# Designing a nanobody against L-rhamnose mutarotase

The target is a bacterial L-rhamnose mutarotase: MKRIAEIIRVKKDRLSEYVKLHNNIPDEVLVEIKKANISNYSIFLDKETLFAYFEYTGDDFERDMSRMAKSEIIKIWWRKTDLCQEPFLDRDQGDWWKKLEQVFLWSK

The starting nanobody, numbered sequentially along its chain: QVQLQESGGGLVQAGGSLRLSCAASGNIVEDYRMGWYRQAPGKEREFVAAIALSGYRDYADSVKGRFTISRDNAKNTVYLQMNSLKPEDTAVYYCASKYGAYWGQGTQVTVSS

In silico complex, binder last:
């Protein structure tokens, strides 16, 4: 199992829209996330910074993300959320969210 | 089914320019982050450039200032303008969508010294 934490900014004028989108997330989006072997997905907000945490239980993350990206429901969903977001400049090349380093884990 | 088709590759002398095109058969370029990747013989595929839905552009350090990614949503096409080409830019260039959901077949770029 992998634990992933990522951050991105939300545009000030789209913050309320972003929160509303997630209050009304379609069940079909959640089904696709589960199919990608992602669980315990949460997003936290501080000012204009979004912090996402999720757990991945599959054996090939890139393949699972590639399959999810082919879903029409996911394409529609990501179009709405991506337009609300603003990337950090110091993120890894080619990424949208900025990956965070895990510095501590206590399990059970 | 979405298909991506690259074109515009070829042989060019060092210092020259090429413009690559990636035409999509679906309405994906307007709706999705699109990117260019390249693979030289005996090397791993590497990131070159990407353009986000919102217009944010990303470049690998090795191509910054020389390459420009753009798109034309009306033509459902992504472009890579490559200037000041170097022999090190020799590779097969691929167009791809977010998370590699769709890939083109590739176009060869060869830069002679």
């Amino acid at each position: 199992m992998k634990r992933i934490a990522e951050i991105i900014r939300v545009k000030k004028d789209r913050l309320s829209e972003y929160v509303k989108l997630h209050n009304n997330i379609p069940d079909e989006v959640l089904v696709e996330i589960k199919k990608a072997n992602i669980s315990n997905y949460s997003i936290f907000l501080d000012k204009e910074t979004l912090f996402a945490y999720f757990e991945y239980t599959g054996d090939d993350f890139e393949r699972d993300m590639s399959r999810m990206a082919k879903s029409e429901i996911i394409k529609i969903w990501w179009r709405k959320t991506d337009l609300c977001q603003e990337p950090f400049l110091d993120r890894d090349q080619g990424d949208w969210w900025k990956k965070l380093e895990q510095v501590f884990l206590w399990s059970k | 089914q979405v298909q991506l088709q690259e074109s515009g590759g070829g042989l060019v002398q060092a210092g020259g320019s090429l413009r690559l095109s990636c035409a999509a058969s679906g309405n994906i370029v307007e709706d999705y982050r699109m990117g260019w990747y390249r693979q030289a013989p005996g090397k791993e595929r590497e990131f070159v450039a990407a353009i986000a839905l919102s217009g944010y552009r990303d470049y690998a350090d090795s191509v910054k200032g020389r390459f420009t990614i753009s798109r034309d949503n009306a033509k459902n096409t992504v472009y890579l303008q490559m200037n000041s080409l170097k022999p090190e830019d020799t590779a097969v260039y691929y167009c791809a969508s977010k998370y590699g959901a769709y890939w083109g077949q590739g176009t060869q770029v060869t830069v002679s010294s």

Every structure and binding effect described here is computed, and none is measured.

## CDR3 and its neighbours

Is there any binding penalty from replacing A with D at position 101 of the binder? Yes, a large one is predicted. In CDR3, A101 rests against the target's A69 and K70, whereas the variant cannot be placed with confidence. A nearby lysine might seem to invite an acid, but the cost of shedding water from a carboxylate probably outweighs that attraction.

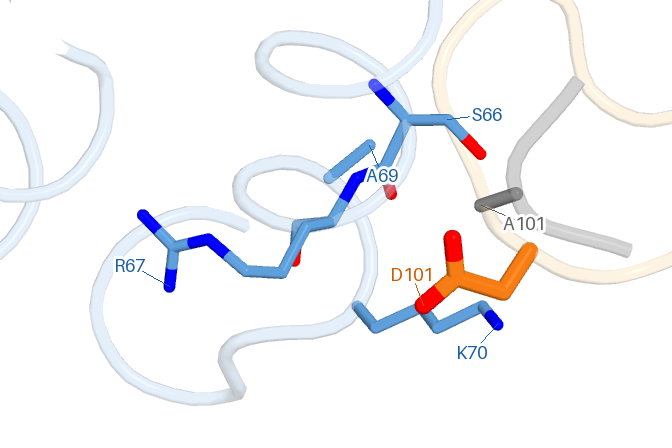
A to D at position 101, laid onto the earlier pose near the target's A69 and K70, with the old side chain gray, the new one orange and target residues blue. These views use one predicted model apiece and draw its polar contacts as dashes; the text counts only contacts that most of the models share.

What verdict would you give D to W at position 58, Y to W at position 99 and A to H at position 101, made together? Very unfavourable; predicted binding falls sharply. In CDR2, D58 forms a salt bridge with the target's R91 and a hydrogen bond to its G94 backbone, while CDR3's Y99 lies against the target's M65, A69 and W78. The variant has no reliable pose. Three larger side chains may crowd the interface, but we cannot single one out.

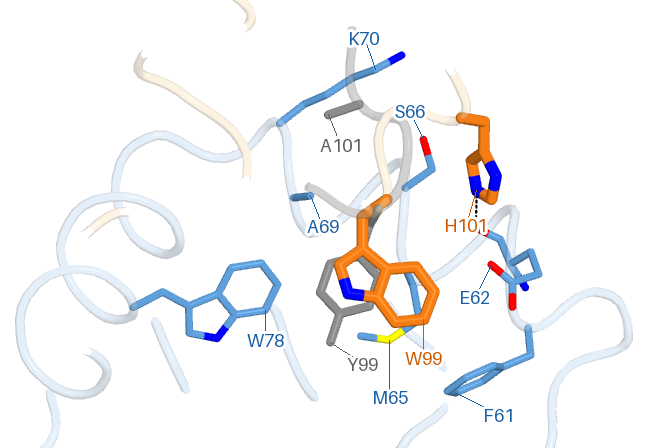
Y to W at position 99 and A to H at position 101, near the target's M65, A69, K70 and W78.

What consequence does G to S at position 100 have? Predicted binding becomes weaker. The binder's G100 hydrogen-bonds through its backbone to the target's S66, and with serine the pose is uncertain. Perhaps this stretch of CDR3 needs glycine's conformational freedom, or has no room for a side chain.

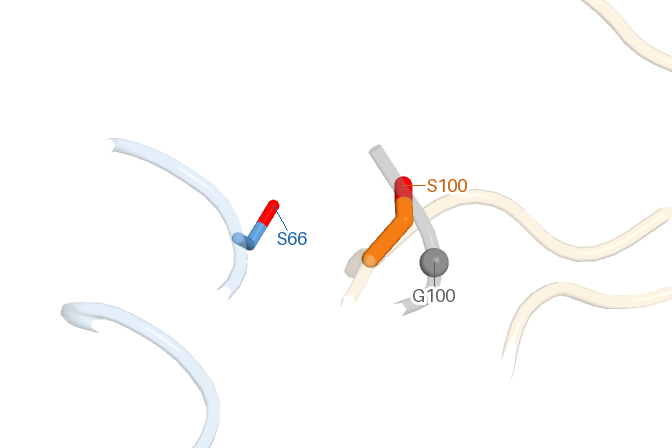
G to S at position 100, beside the target's S66.

## CDR1 and CDR2 around the target's R79 and W96

Should a step combining E to R at position 30, Y to Q at position 32 and L to I at position 53 be considered a downgrade? No, it is a predicted upgrade, and it replaces the starting design as the incumbent, our best so far.

In CDR1, R30 keeps the backbone hydrogen bond to the target's R79 and now leans against that residue, despite their like charges. Q32 retains tyrosine's hydrogen bond to the target's A69 backbone and its contact with K75, but no longer packs against A69. In CDR2, I53 touches the target's D82 and L83 as well as R79. The binder's I28 also settles against the target's K75. Broader packing may explain the gain, though no single replacement can claim it.

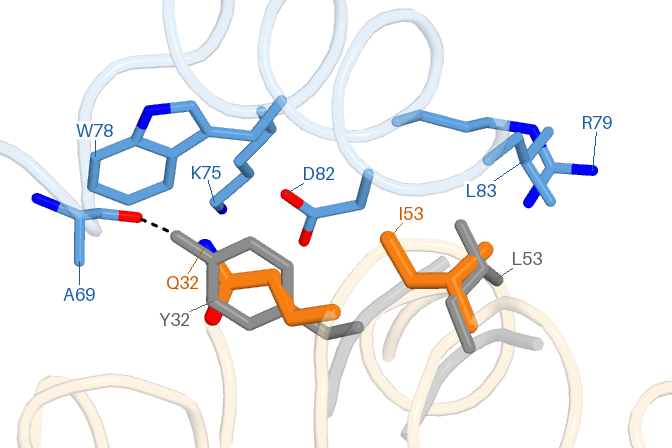
L to I at position 53 and Y to Q at position 32, among the target's A69, K75, R79, D82 and L83.

If A were changed to S at position 52, would binding suffer? Yes, badly, the prediction says. This CDR2 alanine sits against the target's W96, and the serine variant has no dependable pose. A hydroxyl is a small addition, but it is probably unwelcome against an aromatic ring where a methyl group fits.

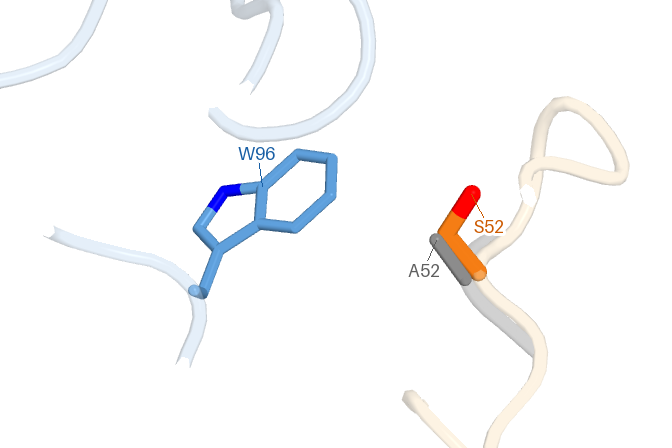
A to S at position 52, laid onto the earlier pose beside the target's W96.

## Around the target's W78 and G94

Any binding penalty from K to V at position 98? None; the prediction is a bonus, and this variant becomes the incumbent. In CDR3, K98 lies against the target's W78 and forms a salt bridge with its D82. Valine gives up the bridge and keeps the tryptophan contact. Exposed ion pairs often contribute little, so a compact hydrophobic group may serve better than a long, flexible lysine.

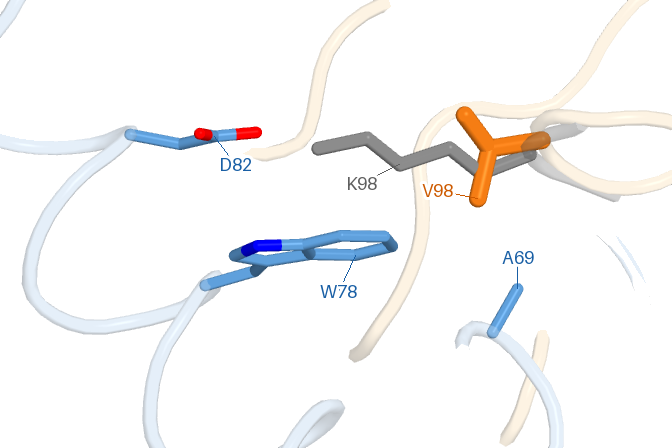
K to V at position 98, near the target's W78 and D82.

What is your verdict on V to G at position 98? Strongly unfavourable; modelled binding drops a long way. Glycine loses valine's hold on the target's W78. Elsewhere, the binder's I28 leaves the target's K75, and its R33 leaves W96. This suggests that a side chain at 98 both covers the tryptophan and steadies the surrounding loops.

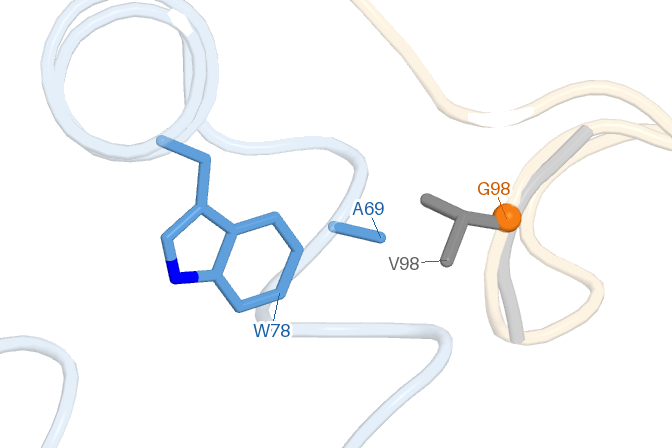
V to G at position 98, near the target's A69 and W78.

What does D to S at position 58 do to binding? Essentially nothing is predicted to change, so the incumbent stays. By now the binder's D58 has no salt bridge with the target's R91, only the hydrogen bond to the G94 backbone. Serine makes that bond too, so the charge appears dispensable.

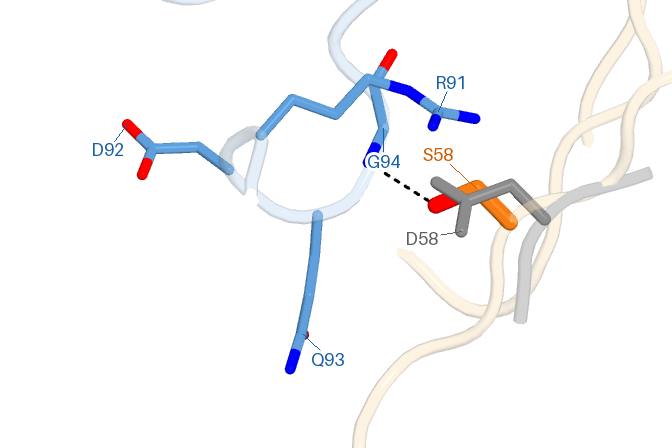
D to S at position 58, beside the target's R91, Q93 and G94.

Is Y to L at position 99 a downgrade from the incumbent? Yes, a steep one by prediction. Leucine keeps tyrosine's contacts with the target's M65 and W78 and adds A69, although the binder's I28 loses the target's K75. The local contacts hardly explain such a fall; leucine may be a poor match for a space shaped to tyrosine.

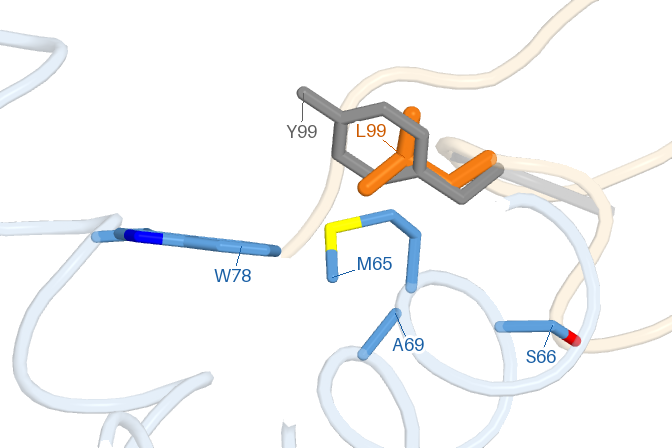
Y to L at position 99, among the target's M65, A69 and W78.

If D became N at position 58, would binding suffer? No, it is expected to hold about steady, and we keep the incumbent. Asparagine preserves the hydrogen bond to the target's G94 backbone and adds contact with R91 and Q93, to no evident benefit. Three different polar side chains make that bond, and all fare alike.

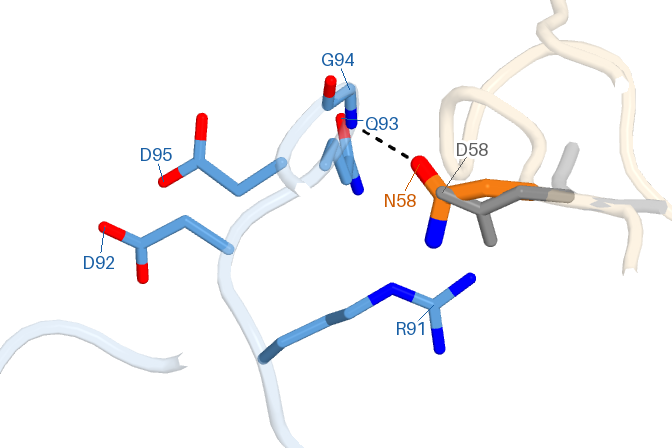
D to N at position 58, beside the target's R91, Q93 and G94.

Does Y to H at position 99 carry a penalty? Yes, a heavy predicted one. Histidine still meets the target's M65 and W78 and makes a backbone hydrogen bond to S66, so the contacts offer no clear cause. Taken with leucine, it suggests that neither hydrophobicity nor an aromatic ring alone can stand in for tyrosine.

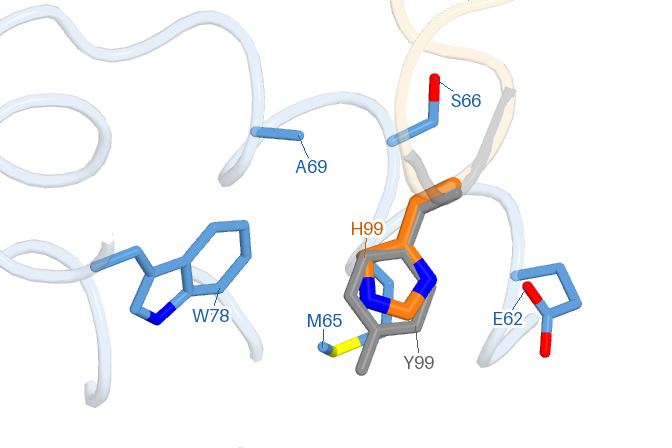
Y to H at position 99, near the target's M65, S66 and W78.

How would you judge R to K at position 33? Unfavourably; computed binding goes down. In CDR1, R33 rests against the target's W96, whereas lysine trades that contact for a hydrogen bond to the G94 backbone. The charge is the same, so arginine's flat guanidinium group, well suited to an aromatic neighbour, may be what matters.

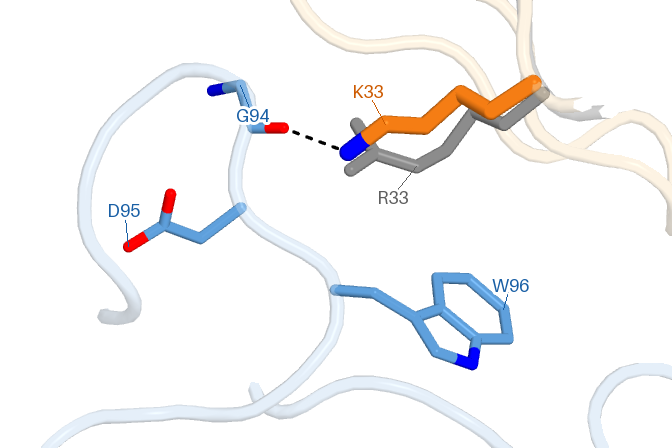
R to K at position 33, near the target's G94 and W96.

## The target's K70, K75, R79 and R91

What consequence follows from Y to M at position 102? Predicted binding becomes much weaker. In CDR3, Y102 lies against the target's K70 and K75 and hydrogen-bonds to K75. The methionine variant yields no trustworthy pose, plausibly because it offers those lysines neither a broad ring nor a hydroxyl.

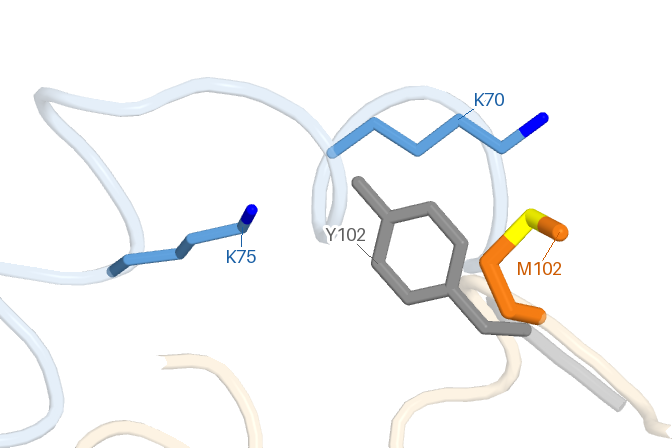
Y to M at position 102, beside the target's K70 and K75.

Should we count D to I at position 31 as a downgrade? Yes, the model makes it a major one. In CDR1, D31 forms a salt bridge with the target's R79. Isoleucine cannot pair with that charge, which may be why the variant's placement is uncertain.

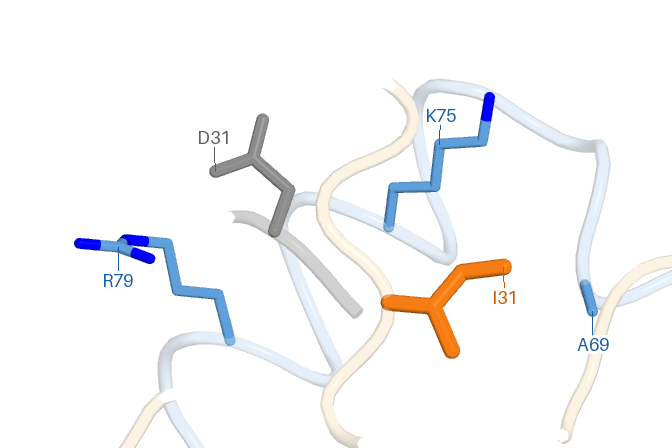
D to I at position 31, laid onto the earlier pose near the target's K75 and R79.

Would binding suffer with R to T at position 57? No, it is predicted to improve, and this becomes the incumbent. In CDR2, R57 has no stable contact with the target, and threonine only grazes the target's R91. Next door, however, the binder's Y56 regains a hydrogen bond to the target's E86. The benefit may be indirect, through a better-seated loop or less positive charge near R91.

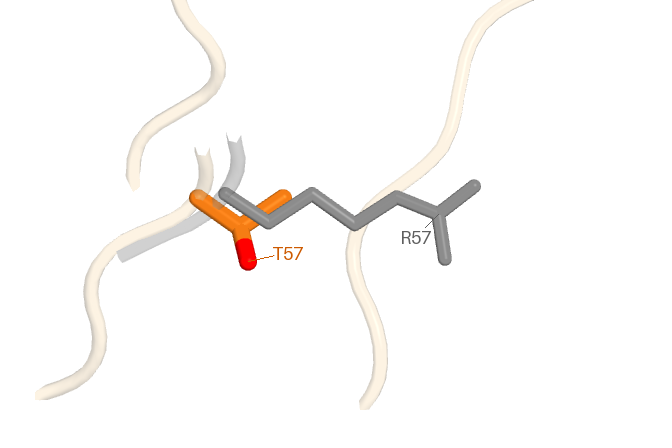
R to T at position 57, with no target residue close enough to be drawn.

Any penalty from D to T at position 31? Yes, a severe one is predicted. The salt bridge with the target's R79 disappears, and threonine merely brushes K75 and R79. Since a polar substitute and a hydrophobic one both fare badly, the negative charge looks important.

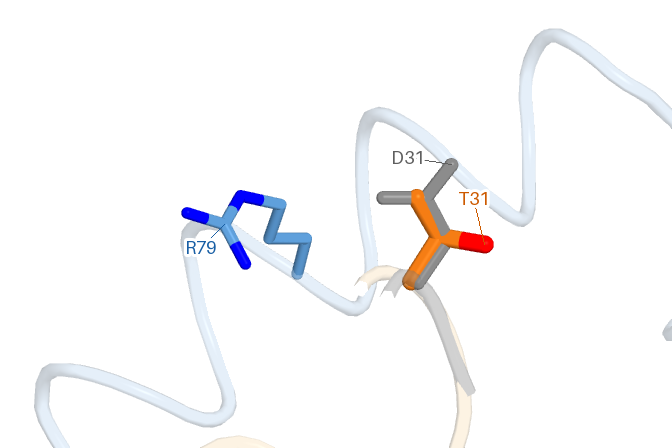
D to T at position 31, beside the target's R79.

What verdict would you give I to Q at position 28, R to E at position 30 and Y to F at position 99 together? Unfavourable; predicted binding declines, and the incumbent stands.

Q28 loses isoleucine's contact with the target's K75. E30 keeps the backbone hydrogen bond to the target's R79 but no longer packs against it, and forms no salt bridge. F99 touches the target's M65, A69 and W78 but lacks the backbone hydrogen bond to S66 that Y99 makes in the incumbent. The binder's V98 also loses the target's W78. We cannot divide the blame among the three.

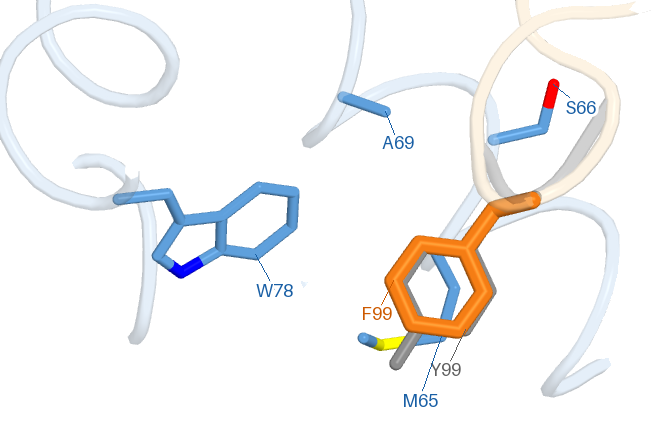
Y to F at position 99, among the target's M65, S66, A69 and W78.

## What the target asks of a binder

The best design carries R30, Q32, I53, T57 and V98, has a confidently modelled interface, and is predicted to bind far better than the starting nanobody: QVQLQESGGGLVQAGGSLRLSCAASGNIVRDQRMGWYRQAPGKEREFVAAIAISGYTDYADSVKGRFTISRDNAKNTVYLQMNSLKPEDTAVYYCASVYGAYWGQGTQVTVSS

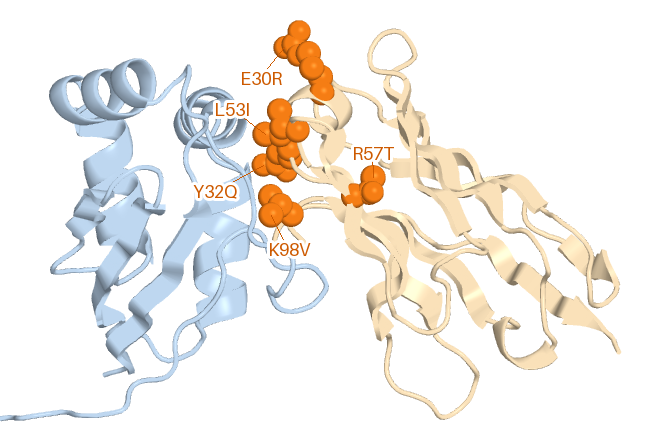
The final complex, with the target pale blue, the binder pale orange and side chains that differ from the start as orange spheres.

Against the target's helices, the predictions favour a CDR3 with compact, hydrophobic V98 on W78, tyrosine at 99 against M65 and W78, small G100 and A101 beside S66, A69 and K70, and Y102 across K70 and K75.

In CDR1, they favour an acid at 31 for the target's R79, and arginine at 33, which in the final model both touches the target's W96 and forms a salt bridge with D82. R30 and Q32, with I53 in CDR2, are supported only as a set.

Along the target's loops, they favour A52 against W96, threonine over arginine at 57, and a modest polar residue (D, S or N) at 58 to reach the G94 backbone. The binder's Y56 and framework residues F47 and D61 also contact these loops, but remain untested.

The predictions argue against serine at 52 or 100, aspartate at 101, glycine at 98, lysine at 33, and giving up D31 or either tyrosine at 99 and 102. Weigh each salt bridge in its own setting: the modelled binder gains when it drops the one at 98, and loses heavily when it drops the one at 31.